# Substitutions in a minibinder for a fibulin Ig-like domain

The surface this binder covers is a set of strands and neighboring loops, with many hydrophobic side chains, on the fibulin C-terminal Ig-like domain-containing protein of Clastoptera arizonana.

Target sequence: MRGTYRCNSITCPSDYNRDKLHKNRCKRISMECREGDTECLRKPMSYSFHFITLVSNMTINGGALDLFTMRGPLWKSTTVNFNLELTSAQTPPTVDPATRNAFLLTTTAHNQCSIRLVQTLYGPQDIHLQLTMEFYYNGVYGGTTISKVSIFVSQYDF

Starting binder, 69 residues: HLTKKELHKLNRKINLPKSKKFLIDQGFLTEEDLKKAKIKLEFKEYDNLYVTIEYDGITFINIFPPLKN

Predicted starting complex, target first:
Amino acid sequence: MRGTYRCNSITCPSDYNRDKLHKNRCKRISMECREGDTECLRKPMSYSFHFITLVSNMTINGGALDLFTMRGPLWKSTTVNFNLELTSAQTPPTVDPATRNAFLLTTTAHNQCSIRLVQTLYGPQDIHLQLTMEFYYNGVYGGTTISKVSIFVSQYDF
Amino acid sequence: HLTKKELHKLNRKINLPKSKKFLIDQGFLTEEDLKKAKIKLEFKEYDNLYVTIEYDGITFINIFPPLKN
């Protein structure tokens, strides 16, 4: 089945396969690591891919715009660390690229966070965010998952 | 002046087609893809309309501001 060029551009990293059940997700093929290879032990279990479009010049009056929510394991014995990174912002020369400061990471419930937009963005621009979740069971590291969030800011009011 | 319910109805009527046209025009989906897609419309914080279009396990979210009287 053929999607658009952008949908078809989801390529899983080496050592990951496209999940049959959740097609926006790449799952790690093997969890086996050589003894003492801590980098391998911390390698993400999965990646997920998400796409958002925004109208240029949206007014952020009195608050923030909720863009994306991620949830970790729900059990009371679990805790999570969330980290948000802006990996790129691609614009023509006439548009100021977004910075990390345009986005706020907010804890919204037990083991849940949201990415919120807190600055007006102008288009056209193509923004790539990475949300990393590390989870722990009773203080013991349990794994890492990554959400890749692509945001396209339109230059049009549609 | 329209009521809030009437403004929501009008917002869906105007912006769902814009969301579909945007995805086609940008080359994300074809018209044929959209016939198979799952579509959800929600009003969230600040009365913004969230148009969620899911196709082949991939989700697109278009966000539109509220309509005003």

The binder's third strand pairs with the target strand around Phe51 and Thr53, and its first helix lies against target Phe152. All structures here are computed, and every binding outcome is judged from them rather than measured. Each variant is built on the baseline, the best design so far, and compared with it.

## Phenylalanine 28 to lysine

Problem: Binder Phe28, in a loop, touches target Thr4 and Arg6, and its backbone hydrogen-bonds to Thr4. Does lysine leave binding intact?

Solution: Yes, and predicted binding improves, so this becomes the baseline. Lys28 rests against target Tyr5. Binder Ile63 gains a backbone hydrogen bond to target Thr53, while binder Tyr46 loses its bond to target Gly62. Better strand pairing may explain the gain.

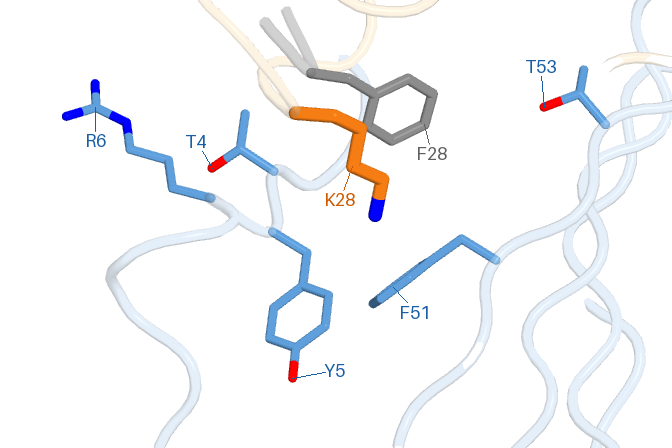
Phenylalanine 28 to lysine near target Thr4, Tyr5 and Arg6, with the old side chain gray, the new one orange and target residues blue. Dashes in these pictures mark polar contacts in a single prediction; the text counts only contacts that most of the models share.

## Phenylalanine 22 to leucine, tyrosine 55 to tryptophan, proline 65 to isoleucine

Problem: Binder Phe22 meets target Thr53 and Phe152, binder Tyr55 grazes target Cys7, and binder Pro65 contacts target Val55, Met58 and Phe158. Do these substitutions improve recognition?

Solution: No, predicted recognition worsens sharply, and no reliable complex emerges. Two packing sites change at once, but blame cannot be assigned.

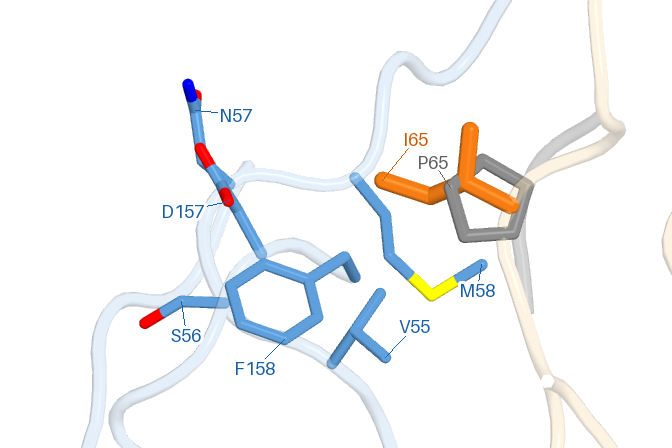
Proline 65 to isoleucine near target Val55, Met58 and Phe158.

## Phenylalanine 22 to isoleucine, asparagine 48 to leucine, aspartate 56 to tryptophan

Problem: Binder Phe22 touches target Thr53 and Phe152, binder Asn48 brushes target Met58 and Leu65, and binder Asp56 forms a salt bridge with target Lys23. Should I prioritize this combination?

Solution: No, predicted binding falls. Leu48 packs against target Leu65, but Ile22 loses target Phe152, and Trp56 meets target Lys23 without a salt bridge. Either loss could contribute.

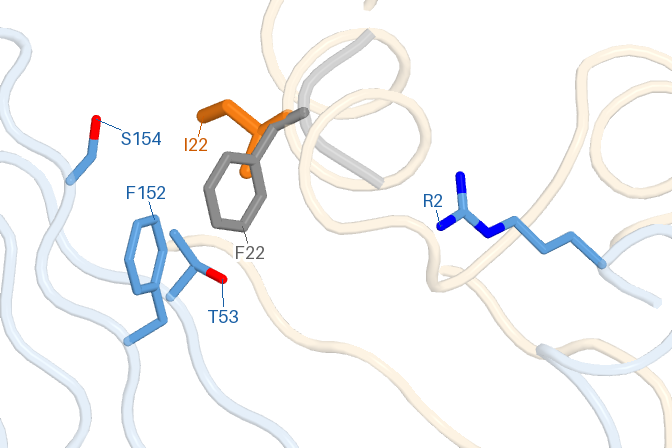
Phenylalanine 22 to isoleucine near target Thr53 and Phe152.

## Glutamine 26 to proline

Problem: Binder Gln26, in the first helix, has no consistent target contact in this baseline. Does proline leave binding intact?

Solution: No, it impairs modelled binding. Pro26 makes no lasting contact either, and the binder shifts position. Proline probably distorts the helix.

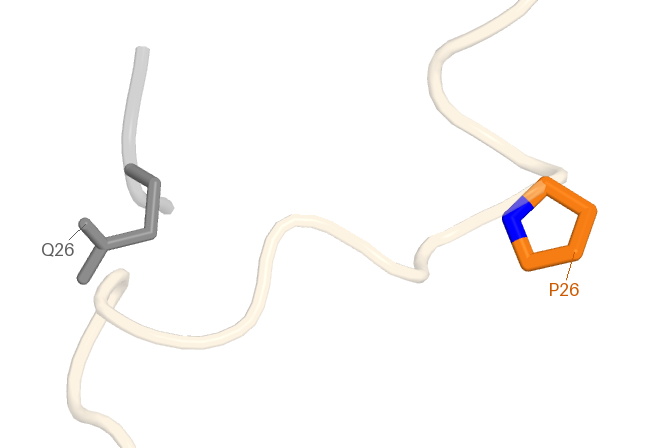
Glutamine 26 to proline, with the old binder overlaid on the new pose.

## Isoleucine 61 to serine

Problem: Binder Ile61, in the third strand, forms backbone hydrogen bonds with target Phe51 and Thr53. Does serine improve recognition?

Solution: No, predicted recognition is about the same, and the baseline keeps isoleucine. Ser61 retains the bonds, suggesting that this position works mainly through its backbone.

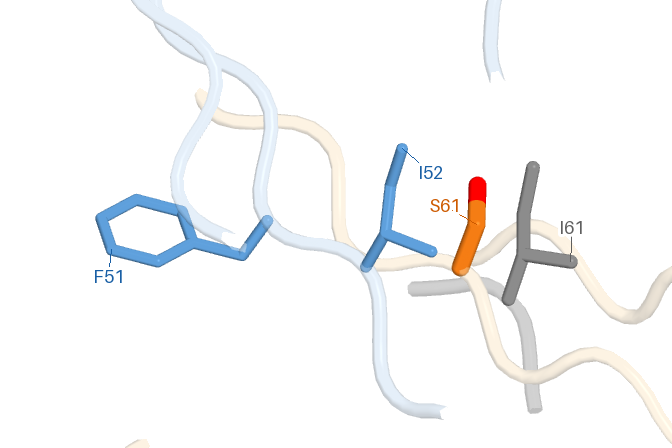
Isoleucine 61 to serine beside target Phe51 and Ile52.

## Leucine 67 to methionine

Problem: Binder Leu67, in the tail, has no stable contact with the target. Should I prioritize methionine?

Solution: Yes, predicted binding rises, and Met67 joins the baseline. It has no stable contact either, so the interface offers no explanation.

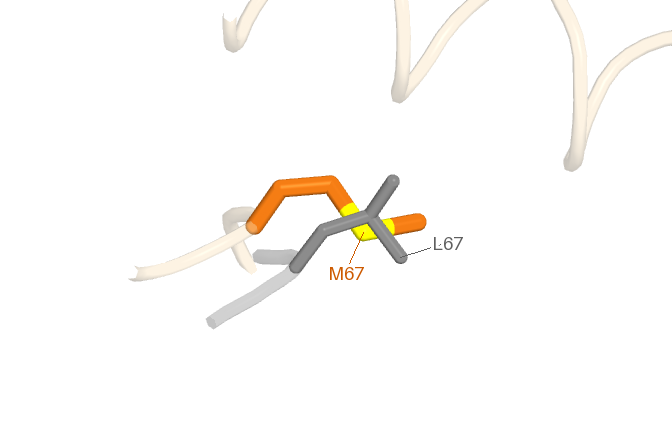
Leucine 67 to methionine, with no target residue close enough to draw.

## Lysine 28 to asparagine

Problem: Binder Lys28 now shares a backbone hydrogen bond with target Cys7. Does asparagine leave binding intact?

Solution: No, computed binding weakens. Asn28 has no persistent target contact. Its shorter side chain may hold the loop less well against the target.

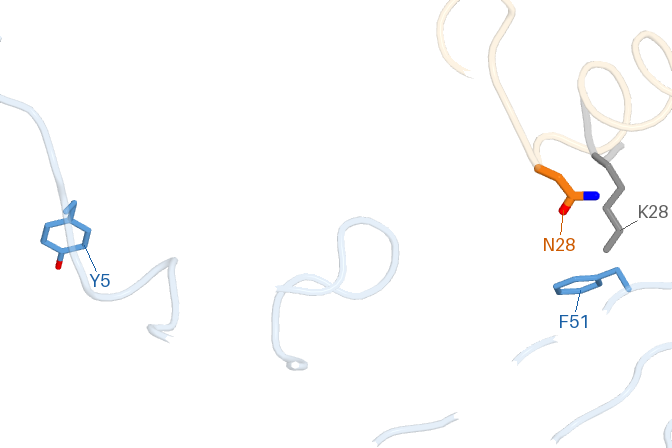
Lysine 28 to asparagine near target Tyr5 and Phe51.

## Glutamine 26 to phenylalanine

Problem: In this baseline, binder Gln26 hydrogen-bonds to target Thr53 and lies against target Phe152. Does phenylalanine improve recognition?

Solution: No, modelled recognition is far worse. Phe26 still reaches target Phe152, but its ring cannot replace the amide's hydrogen bond, a likely cause of the drop.

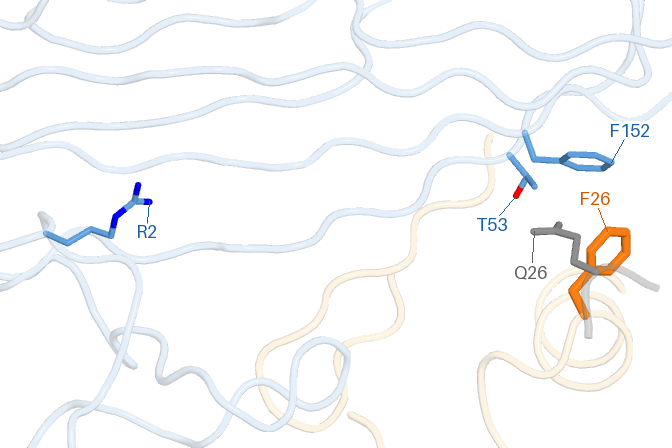
Glutamine 26 to phenylalanine near target Thr53 and Phe152.

## Isoleucine 24 to methionine, leucine 29 to lysine, tyrosine 46 to arginine

Problem: Binder Ile24 has no regular target contact, binder Leu29 touches target Cys7, and binder Tyr46 touches target Asn61. Should I prioritize this set?

Solution: No, predicted binding falls steeply, leaving no trustworthy pose. Adding charge at two packing positions may be responsible, though no substitution is isolated.

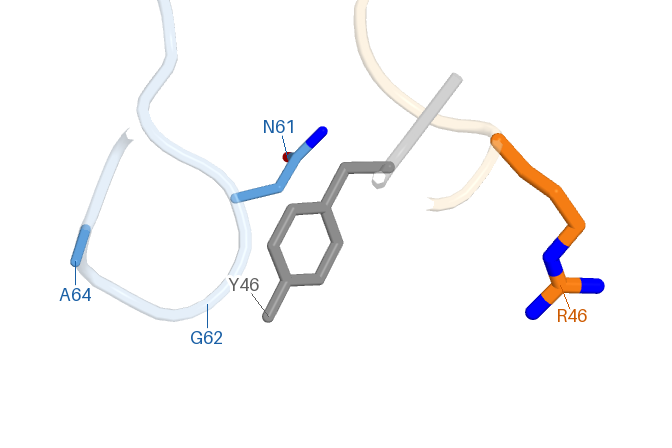
Tyrosine 46 to arginine near target Asn61 and Gly62.

## Isoleucine 63 to histidine

Problem: Binder Ile63 bonds backbone to backbone with target Thr53 and nestles against target Leu54 and Met58. Does histidine leave binding intact?

Solution: No, predicted binding is severely impaired. His63 keeps those contacts and adds target Leu65 and Leu67, while binder Pro65 loses target Met58. A polar ring probably fits this hydrophobic patch poorly, despite touching more of it.

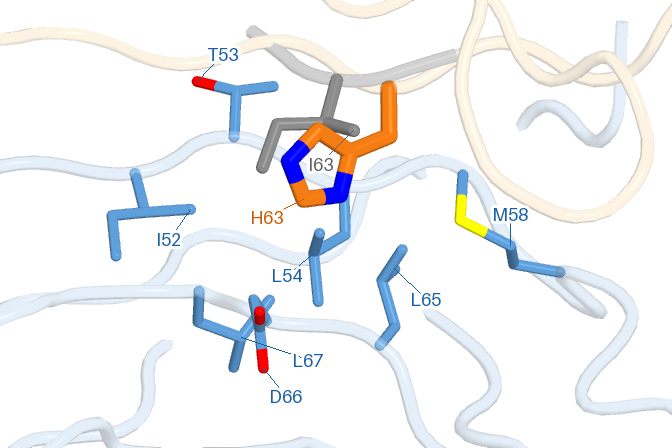
Isoleucine 63 to histidine among target Leu54, Met58, Leu65 and Leu67.

## Isoleucine 63 to proline

Problem: Binder Ile63 both pairs with target Thr53 and packs against target Leu54 and Met58. Does proline improve recognition?

Solution: No, computed recognition worsens greatly, with no dependable placement of the binder. Proline lacks a backbone amide hydrogen and likely disrupts strand pairing.

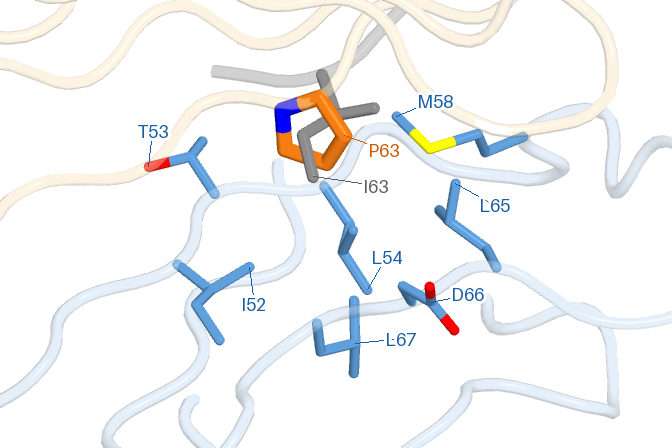
Isoleucine 63 to proline near target Thr53, Leu54 and Met58.

## Isoleucine 14 to glutamate

Problem: Binder Ile14, in the first helix, has no sustained target contact. Should I prioritize glutamate?

Solution: Yes, expected binding rises, and Glu14 is carried forward. It makes no sustained contact itself, but binder Lys18 gains target Phe158 and binder Asn48 gains target Leu65. The effect appears indirect, perhaps through pairing with nearby lysines in the helix.

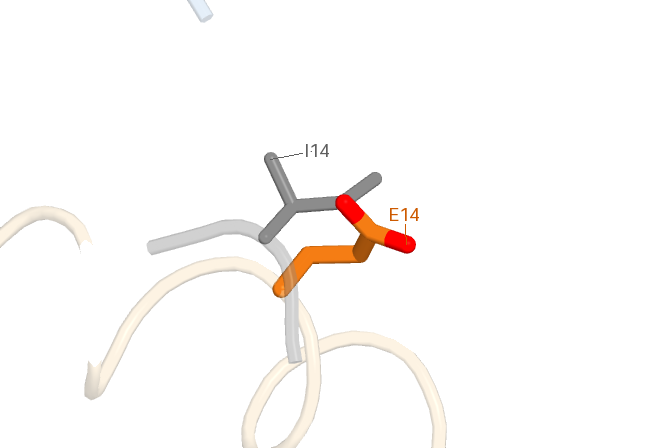
Isoleucine 14 to glutamate, with no target residue close enough to draw.

## Glutamine 26 to leucine

Problem: Binder Gln26 still hydrogen-bonds to target Thr53 and touches target Phe152. Does leucine leave binding intact?

Solution: No, modelled binding drops sharply. Leu26 holds neither contact. As with phenylalanine, the missing polar group is a plausible cause.

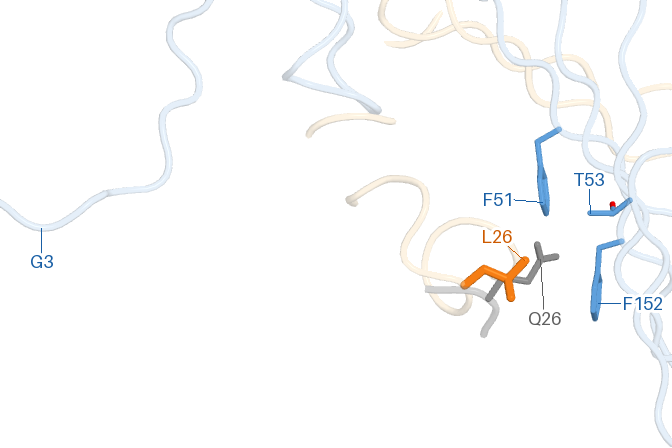
Glutamine 26 to leucine near target Thr53 and Phe152.

## Phenylalanine 22 to arginine, lysine 28 to leucine, isoleucine 63 to valine

Problem: Binder Phe22 meets target Thr53 and Ser154, and binder Lys28 skims target Tyr5, Arg6 and Phe51. Binder Ile63 pairs with target Thr53 and contacts target Leu54, Met58 and Leu65. Do these substitutions improve recognition?

Solution: No, predicted recognition is much worse, and no convincing complex forms. Lost packing at binder positions 22 and 63 could contribute, but the effects are inseparable.

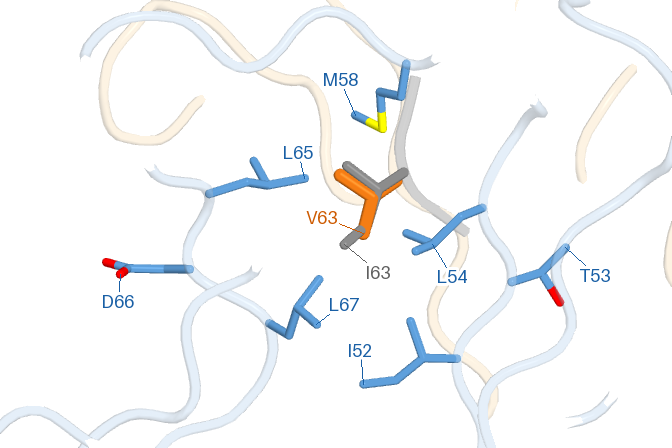
Isoleucine 63 to valine near target Leu54, Met58 and Leu65.

## Lysine 28 to alanine, asparagine 62 to isoleucine, isoleucine 63 to leucine

Problem: Binder Lys28 lightly touches target Tyr5, Arg6 and Phe51, and binder Asn62 hydrogen-bonds to target Thr53. Binder Ile63 pairs with that threonine and meets target Leu54, Met58 and Leu65. Should I prioritize this combination?

Solution: No, computed binding falls a long way. Ala28 contacts target Tyr5, and Ile62 touches target Thr53 without the hydrogen bond. Leu63 adds a backbone bond to target Val55 but loses target Leu65. The losses may outweigh the gains, with no single culprit established.

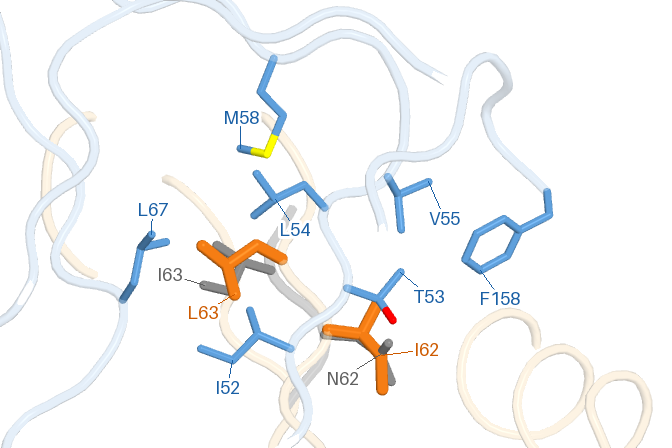
Isoleucine 63 to leucine and asparagine 62 to isoleucine near target Thr53, Leu54 and Val55.

## Tyrosine 46 to leucine

Problem: Binder Tyr46, in a loop, lies against target Asn61 and Gly62. Does leucine leave binding intact?

Solution: No, it impairs predicted binding. Leu46 touches target Gly63 instead, and binder Lys18 loses target Phe158. A flat ring probably covers this glycine-rich loop better.

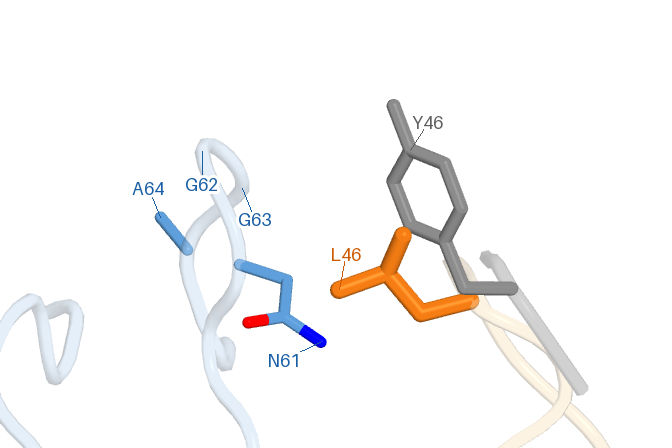
Tyrosine 46 to leucine beside target Asn61, Gly62 and Gly63.

## Lysine 18 to methionine, aspartate 25 to glutamine, aspartate 56 to glutamine

Problem: Binder Lys18 contacts target Phe158, binder Asp25 grazes target Gly3, and binder Asp56 forms a salt bridge with target Lys23. Do these substitutions improve recognition?

Solution: Yes, predicted recognition improves, and all three enter the baseline. Met18 packs against target Tyr156, Gln25 has no lasting contact, and Gln56 only brushes target Cys7 and Lys23. Methionine may suit its aromatic neighbor, but the credit belongs to the set.

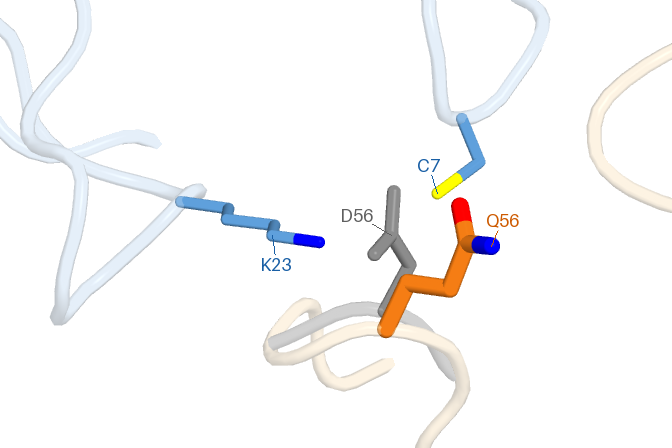
Aspartate 56 to glutamine near target Cys7 and Lys23.

## The resulting design

The best design carries Glu14, Met18, Gln25, Lys28, Gln56 and Met67. Its predicted binding is far better than the starting binder's, and its interface is modelled with confidence.

Final binder: HLTKKELHKLNRKENLPMSKKFLIQQGKLTEEDLKKAKIKLEFKEYDNLYVTIEYQGITFINIFPPMKN

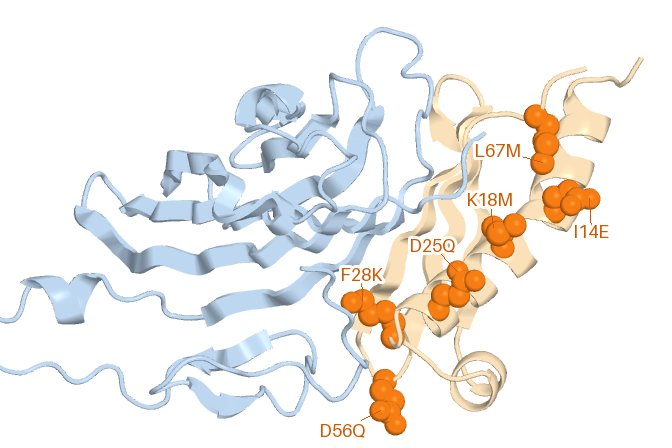
The final complex, with the target pale blue, the binder pale orange and side chains that differ from the start as orange spheres.

## What this target wants

The predictions favor a binder strand paired with target Phe51 and Thr53. Binder position 61 tolerates serine, whereas 63 does best with isoleucine against target Leu54, Met58 and Leu65. Hydrophobic binder residues flank them: Ile58 and Phe60 meet target Phe51, while Phe64 and Pro65 meet target Phe158.

Beyond the strand, the models prefer glutamine at binder position 26 for bonding to target Thr53, tyrosine at 46, lysine at 28, glutamate at 14 and methionine at 67. Binder Phe22 looks worth keeping, though it is only ever replaced alongside other residues. The salt bridge to target Lys23 appears dispensable in the final combination.

The predictions argue against proline at binder positions 26 and 63, hydrophobic replacements for Gln26, and histidine in the hydrophobic patch at 63.